A minibinder against a Dictyostelium lysozyme domain

The starting design was a 77-residue minibinder that laid its second helix and two loops against the Ch-type lysozyme domain of probable GH family 25 lysozyme 3 from Dictyostelium discoideum. The structures and all effects on binding were computed by a predictive model, not measured.

Target sequence: GNGIDISSGTNPSSSDLACLAKQNSKIIVQTWSGGYGFNSNVPSIVQAAKSAGLSVDLYAFLCSQCSGITDPAEAIKTLVSKLNGVKYGTLWIDVEQCNGCWSSTLSSNAQYVQTAVQTASQLGVNVGVYSSEGEWPQTVGSLTSLSSFPLWYAHYDNNPSFSDQGYNFGGWSKAVMKQYQGTTTQCGVSVDLNWFPGSGSSTTSSSATSS

Starting binder: MTPDELLAAAREGRLSPAVRLERRVVDGRERLVYAFDASVPAPAALAPSAPVAIRSDPQLDTFVRKLRKMGLLRDPR

The predicted pose of the binder on its target:
Amino acid sequence: GNGIDISSGTNPSSSDLACLAKQNSKIIVQTWSGGYGFNSNVPSIVQAAKSAGLSVDLYAFLCSQCSGITDPAEAIKTLVSKLNGVKYGTLWIDVEQCNGCWSSTLSSNAQYVQTAVQTASQLGVNVGVYSSEGEWPQTVGSLTSLSSFPLWYAHYDNNPSFSDQGYNFGGWSKAVMKQYQGTTTQCGVSVDLNWFPGSGSSTTSSSATSS
Amino acid sequence: MTPDELLAAAREGRLSPAVRLERRVVDGRERLVYAFDASVPAPAALAPSAPVAIRSDPQLDTFVRKLRKMGLLRDPR
């Protein structure tokens, strides 16, 4: 199946979402920006996306070193509280480098991510992890304790399949979704492109691509 | 996104002023050059930097994606 993800800086209209639904079955919406907090557009985006027939996941971009809510349990509790009444699938915890976002101590970063994921799980959220083979070790080192949670991984090879096996990090041996192309435009909206195994793949694996 | 599109975003107020952009000749080629300006308030903790030249399309794509996720760059919608 095809999915698109959007950042908190993107606020698609209902007509944009209806257009996106013509070639995608899932949207993943950034619900938290480190330093800026909750994306207040999420409730209306989710409602419009569901009306267009899209399934909806969310992702949280956390920042341990930002000026806002930096404690991982407090950030997740605040986020889940602000999502009250919003119907979404998986909340993805985004683990990647950015300028000034993480401490230089990998073990402290690992504890931060563990606490964020565990807090979401304890609150009853369907939580997963987004990262990449390149970004995971640079951020959290050799952390492997989260490998039982779903993995959404990034590998920009323009190949909508798992044939690259780019999910072999952090103790994961499988993934549920791949971000295979960075920023492009669909329906006038800046999106990243995602692939996941679909129920429509009846005779051949959805990992089989012509690439 | 192209360098021209990113510069247009800056002129249109969609890029945080904490991110300084300009075109500069670096190693005999015109390149987009950026720096983080810690004197400009931003919600995210930004380390000040010396100017950095973007030397390839993948470097630009990575930079733009990080800016979006950090809340430093907005799309026109």

On helix 2, binder K69 formed salt bridges with target D94 and E96, lay against target Y59 and F61, and made a backbone hydrogen bond to target Q30. Binder K66 paired with target E96 and E135, while binder R65 and M70 flanked these lysines. In the middle loop, binder P43 rested on target G35 and Y36, and in the tail, binder D75 reached target G9 and T10. Each mutant was compared with the reference, the best design up to that point.

The first mutant changed R to N at position 68 in helix 2, where the arginine grazed target S7, S8, Q30, T183 and S190. It ranked lower and was dropped. The asparagine no longer reached the last two, and binder R65 lost its hydrogen bond to target Y156, so length may matter even where contact is light.

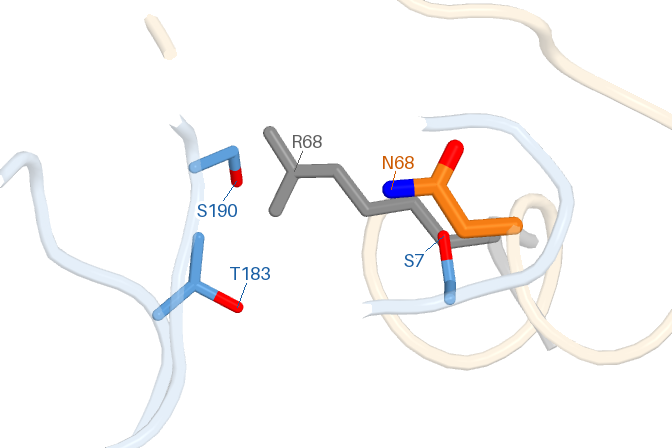
R to N at position 68, with the old side chain gray, the new one orange, and target S7, T183 and S190 blue. Throughout, dashed lines are the polar contacts of just the one model drawn; the discussion ignores those that don't recur across predictions.

Next came L to V at position 46, a loop residue that brushed target N99. The modelled interface improved slightly, and this became the reference. Valine touched N99 just as lightly, and binder P43 lost its backbone-to-backbone hydrogen bond with target S67, so the contacts do not explain the gain.

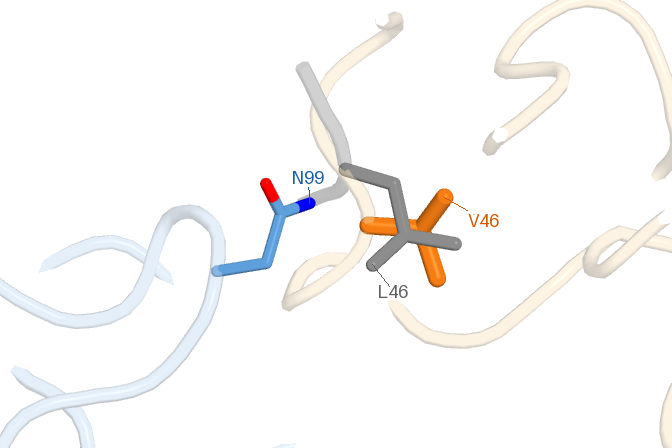
L to V at position 46, beside target N99.

M to R at position 70 replaced a helix 2 methionine lying against target F61 and C98. The ranking hardly moved, and methionine stayed. Arginine leaned on target C66 and hydrogen-bonded to the backbone of target G34; its long, flexible chain apparently found enough to offset what it gave up.

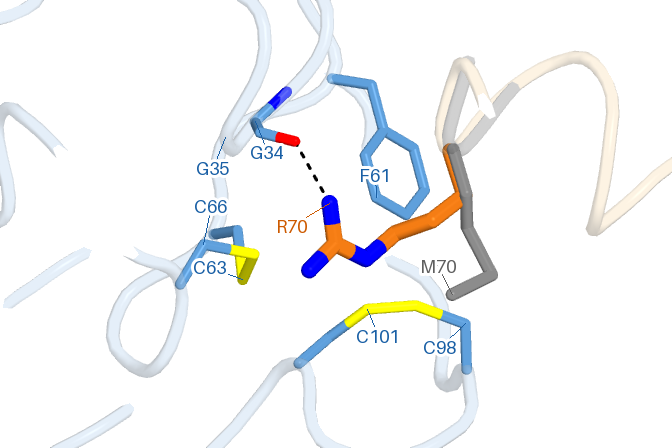
M to R at position 70, among target G34, F61, C66 and C98.

In the tail, D to L at position 75 replaced an aspartate that hydrogen-bonded to target T10 and, backbone to backbone, to target G9. The calculation disfavored it. Leucine lost both bonds and settled against target S190. Helix 2 picked up contacts, but these seemingly could not replace the tail's polar attachment.

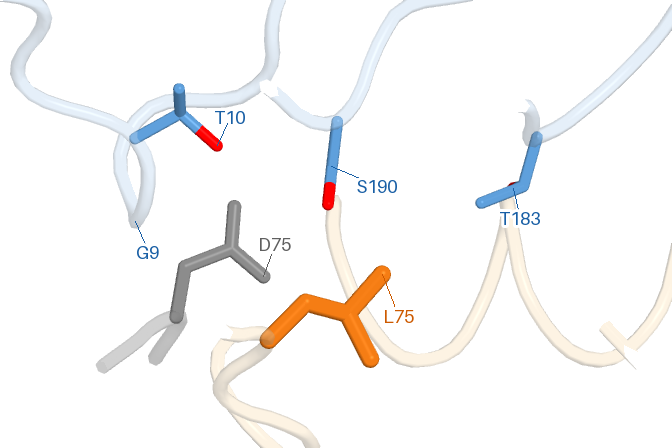
D to L at position 75, with target G9, T10, T183 and S190.

M to L at position 70 put a branched side chain where methionine met target F61 and C98. This mutant was less likely to bind, by the model. Leucine kept both contacts and added target C101, but binder A47 lost its backbone hydrogen bond to target N99. A shorter, stiffer residue may fit here only at the neighboring loop's expense.

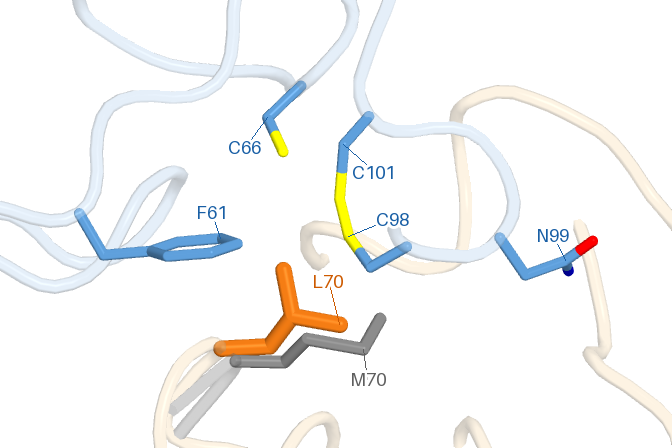
M to L at position 70, near target F61, C98, N99 and C101.

On strand 2, F to H at position 36 altered the ring resting on target N99. The modelled interface deteriorated. Histidine made no lasting contact, binder A47 lost its bond to N99, and binder M70 came off target C98. The larger, less polar phenylalanine probably supports this whole corner.

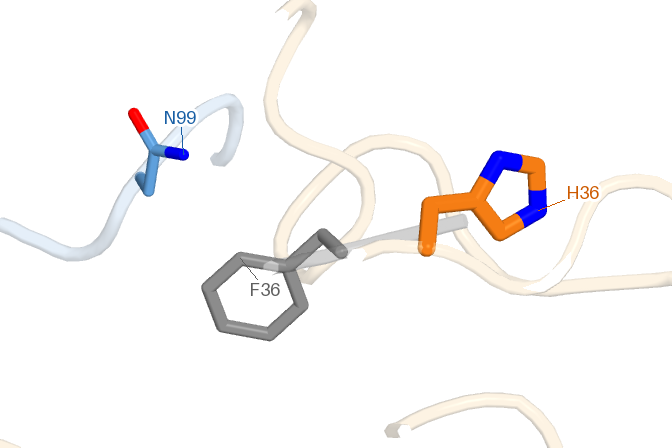
F to H at position 36, next to target N99.

L to E at position 7 introduced a charge in helix 1, at a site with no persistent target contact. The calculation had no real preference, so leucine was retained. Glutamate did not engage the target either, which is presumably why it mattered so little.

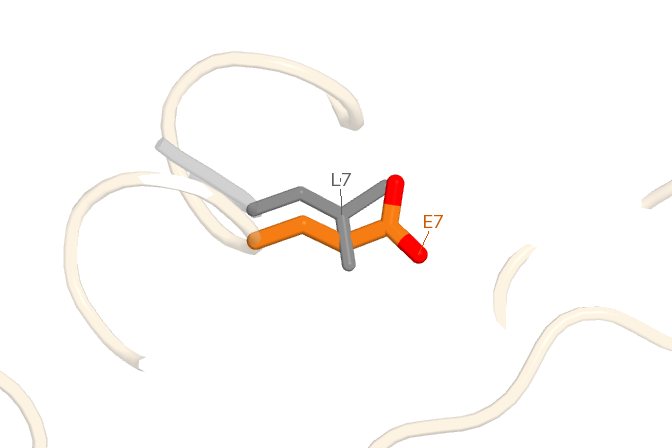
L to E at position 7, with no target residue near enough to draw.

R to L at position 65 replaced the helix 2 arginine that lay on target Y156 and hydrogen-bonded to it. The change was predicted to destabilize the complex. Leucine only skimmed target Y156, T183 and D192, likely because it lacks the reach and polar tip that let arginine engage a tyrosine in both ways.

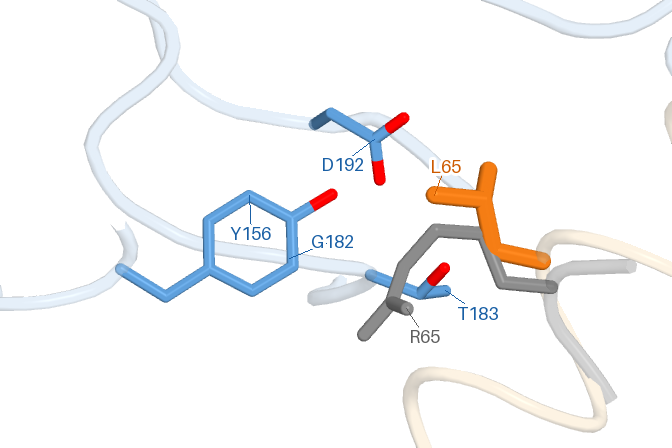
R to L at position 65, with target Y156, G182, T183 and D192.

D to Q at position 75 put a longer, neutral polar residue in place of the aspartate bonded to target G9 and T10. It ranked lower. Glutamine made neither bond and only grazed those residues and target S190. Taken with the leucine result, this suggests a need for aspartate's short reach or its charge, beyond polarity alone.

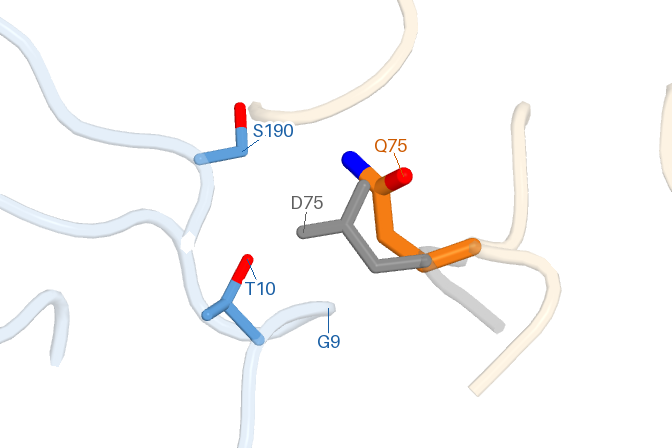
D to Q at position 75, near target G9, T10 and S190.

In the middle loop, A to L at position 44 enlarged a residue in light contact with target C66 and S67. The mutant ranked about level and was not kept. Leucine did lie against target G35, Y36 and C66, but covering more of this surface apparently brought no net benefit.

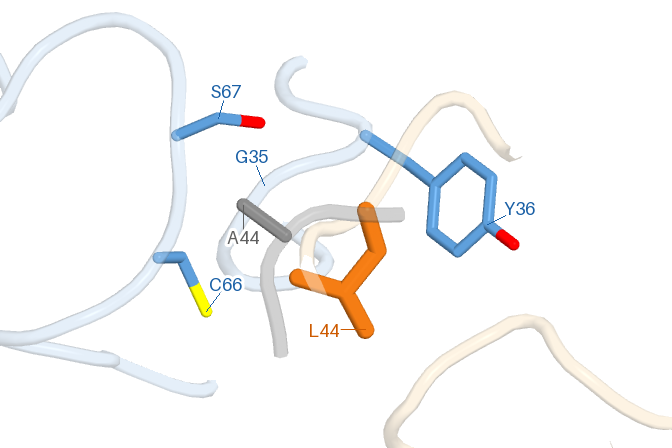
A to L at position 44, with target G35, Y36, C66 and S67.

G to H at position 71 added a side chain just beyond helix 2, where glycine had faint contact with target S8, S33 and Y36. Predicted binding was essentially unchanged, and glycine stayed. Histidine hydrogen-bonded to target S8 and Y36 and rested on the tyrosine, gains perhaps cancelled by losing glycine's backbone freedom.

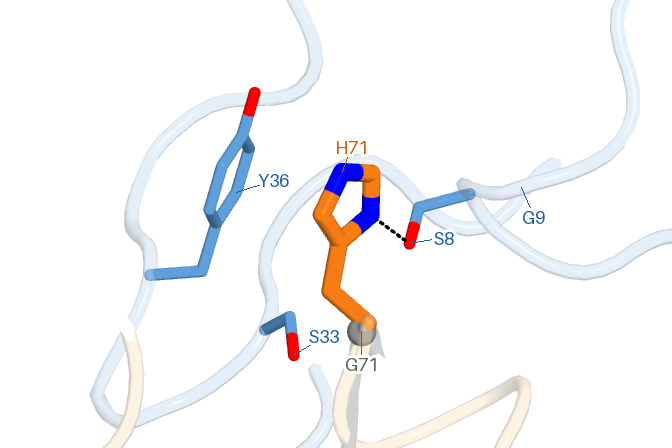
G to H at position 71, among target S8, G9, S33 and Y36.

One mutant combined two loop changes, A to G at position 45 and A to T at position 47. In the reference, the first alanine touched target C66 and the second made a backbone hydrogen bond to target N99. The calculation favored the pair, and both were carried forward. Glycine had no steady contact, threonine kept the backbone bond, and binder A44 now met target Y36. The loop may have seated better, though neither change can be credited alone.

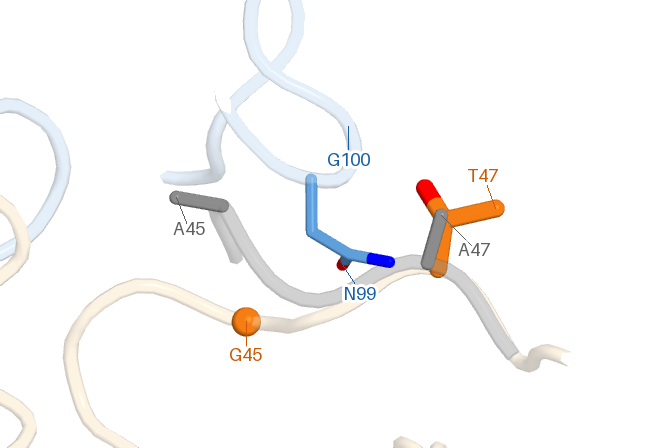
A to G at position 45 and A to T at position 47, near target N99 and G100, with the old binder laid onto the new pose.

D to R at position 61 reversed the charge of a helix 2 residue that had no regular contact with the target. This was predicted to stabilize the complex and became the reference. Arginine only brushed target G182 and T183, but binder R68 gained a hydrogen bond to target S190, and the backbones of binder M70 and G71 bonded to target S33. The benefit may have come from a small shift of the helix, or from a charge better suited to this acidic site.

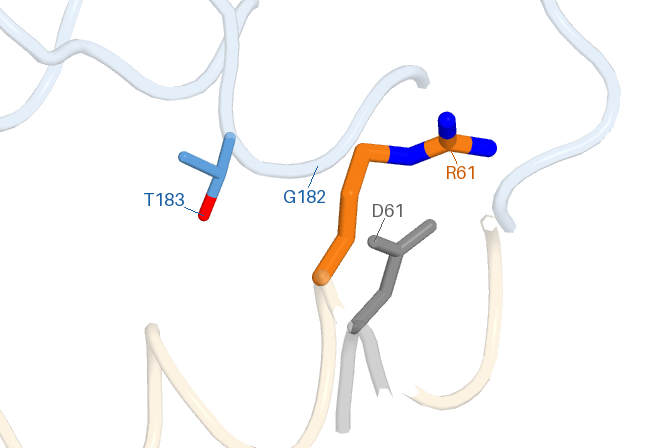
D to R at position 61, beside target G182 and T183.

Q to E at position 59 altered another helix 2 residue that stood clear of the target. The modelled interface held about even, and the change was left out. Although binder R61 gained a hydrogen bond to the backbone of target T183, glutamate itself found no partner, consistent with the flat result.

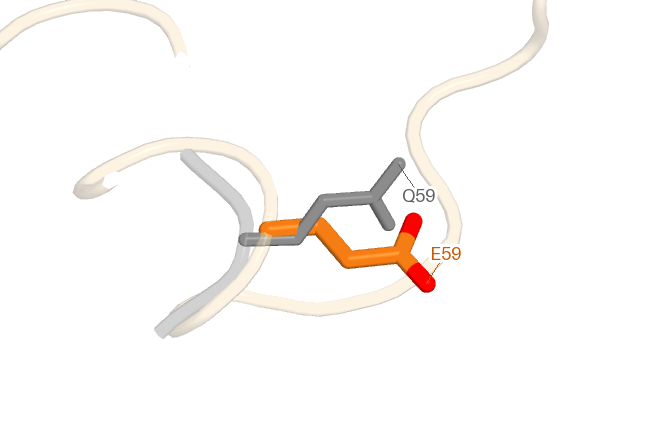
Q to E at position 59, with no target residue close enough to show.

M to N at position 70 replaced a methionine that by now touched target F61, C98, N99 and C101, with a backbone bond to target S33. The mutant was disfavored by the calculation. Asparagine kept only F61 and C98, and binder R65 no longer lay against target Y156. Since arginine was tolerated here and leucine was not, length and flexibility seem to count for more than hydrophobicity alone.

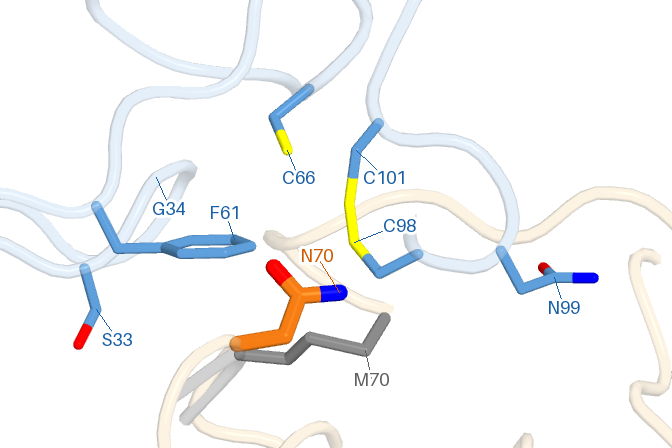
M to N at position 70, among target S33, F61, C98, N99 and C101.

A to Y at position 42 placed an aromatic ring where a loop alanine just reached target Y36. By the model, this mutant was less likely to bind. The two tyrosines came together, but binder K69 and M70 lost backbone bonds to target S33, and M70 left target N99. The bulky ring may have disturbed the seating nearby.

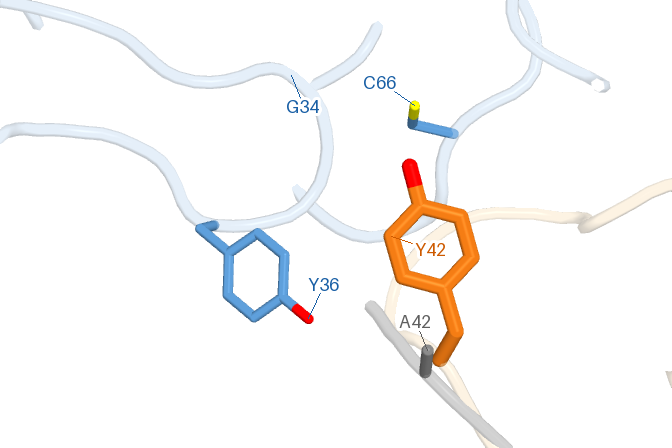
A to Y at position 42, with target G34, Y36 and C66.

A to D at position 42 swapped that same alanine beside target Y36 for a short acidic residue. The modelled interface improved, and the change was kept. Aspartate both touched Y36 and hydrogen-bonded to it, while binder T47 added a hydrogen bond to target N99 and contact with target G100. The bonds to target S33 disappeared here too, so their loss alone cannot explain the tyrosine result. A compact hydrogen-bond acceptor probably suits this spot better than a large ring.

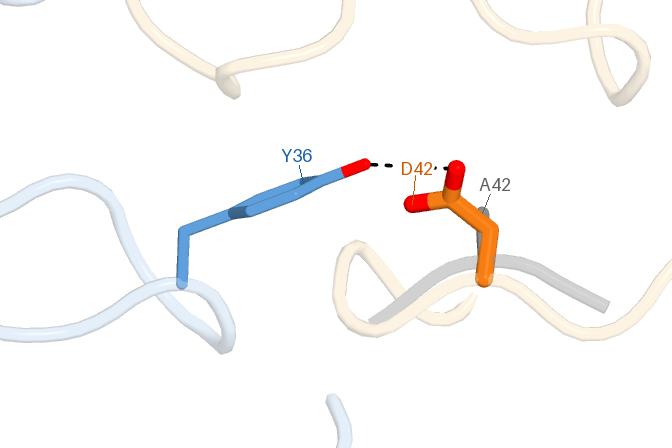
A to D at position 42, next to target Y36.

That mutant was the best design overall, carrying D42, G45, V46, T47 and R61. It ranked far higher than the start, and its interface was predicted with confidence.

Final binder: MTPDELLAAAREGRLSPAVRLERRVVDGRERLVYAFDASVPDPAGVTPSAPVAIRSDPQLRTFVRKLRKMGLLRDPR

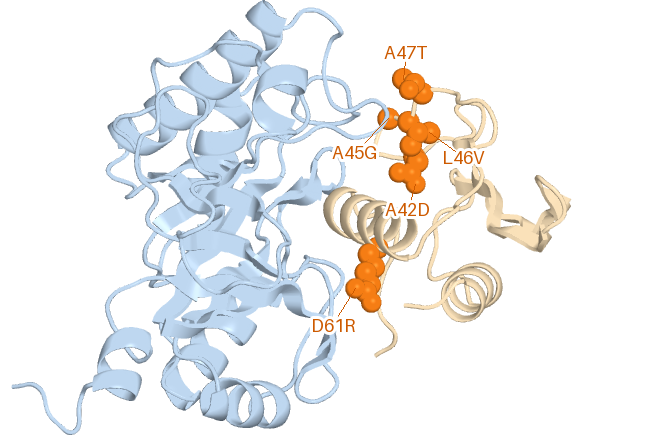
The final complex, with the target pale blue, the binder pale orange and the side chains that differ from the start as orange spheres.

The predictions favor a binder that presents long, mostly basic side chains from helix 2. Binder K66 and K69, which were never varied, pair with the target's acidic cluster of D94, E96 and E135. Around them, the model favors arginine at 65 for target Y156, arginine at 68 for target S7 and S190, arginine over aspartate at 61, and a long, flexible residue such as methionine at 70, beside target F61 and C98.

Outside the helix, the predictions favor phenylalanine at 36 against target N99, aspartate at 42 and the retained proline at 43 against target Y36, and aspartate at 75 for target G9 and T10. Glycine at 45 and threonine at 47 are favored as a pair, and valine at 46 slightly. They argue against shortening positions 65, 68 or 70, histidine at 36, a bulky ring at 42, and leucine or glutamine at 75. Extra contact alone, as at 44 and 71, brought no predicted gain.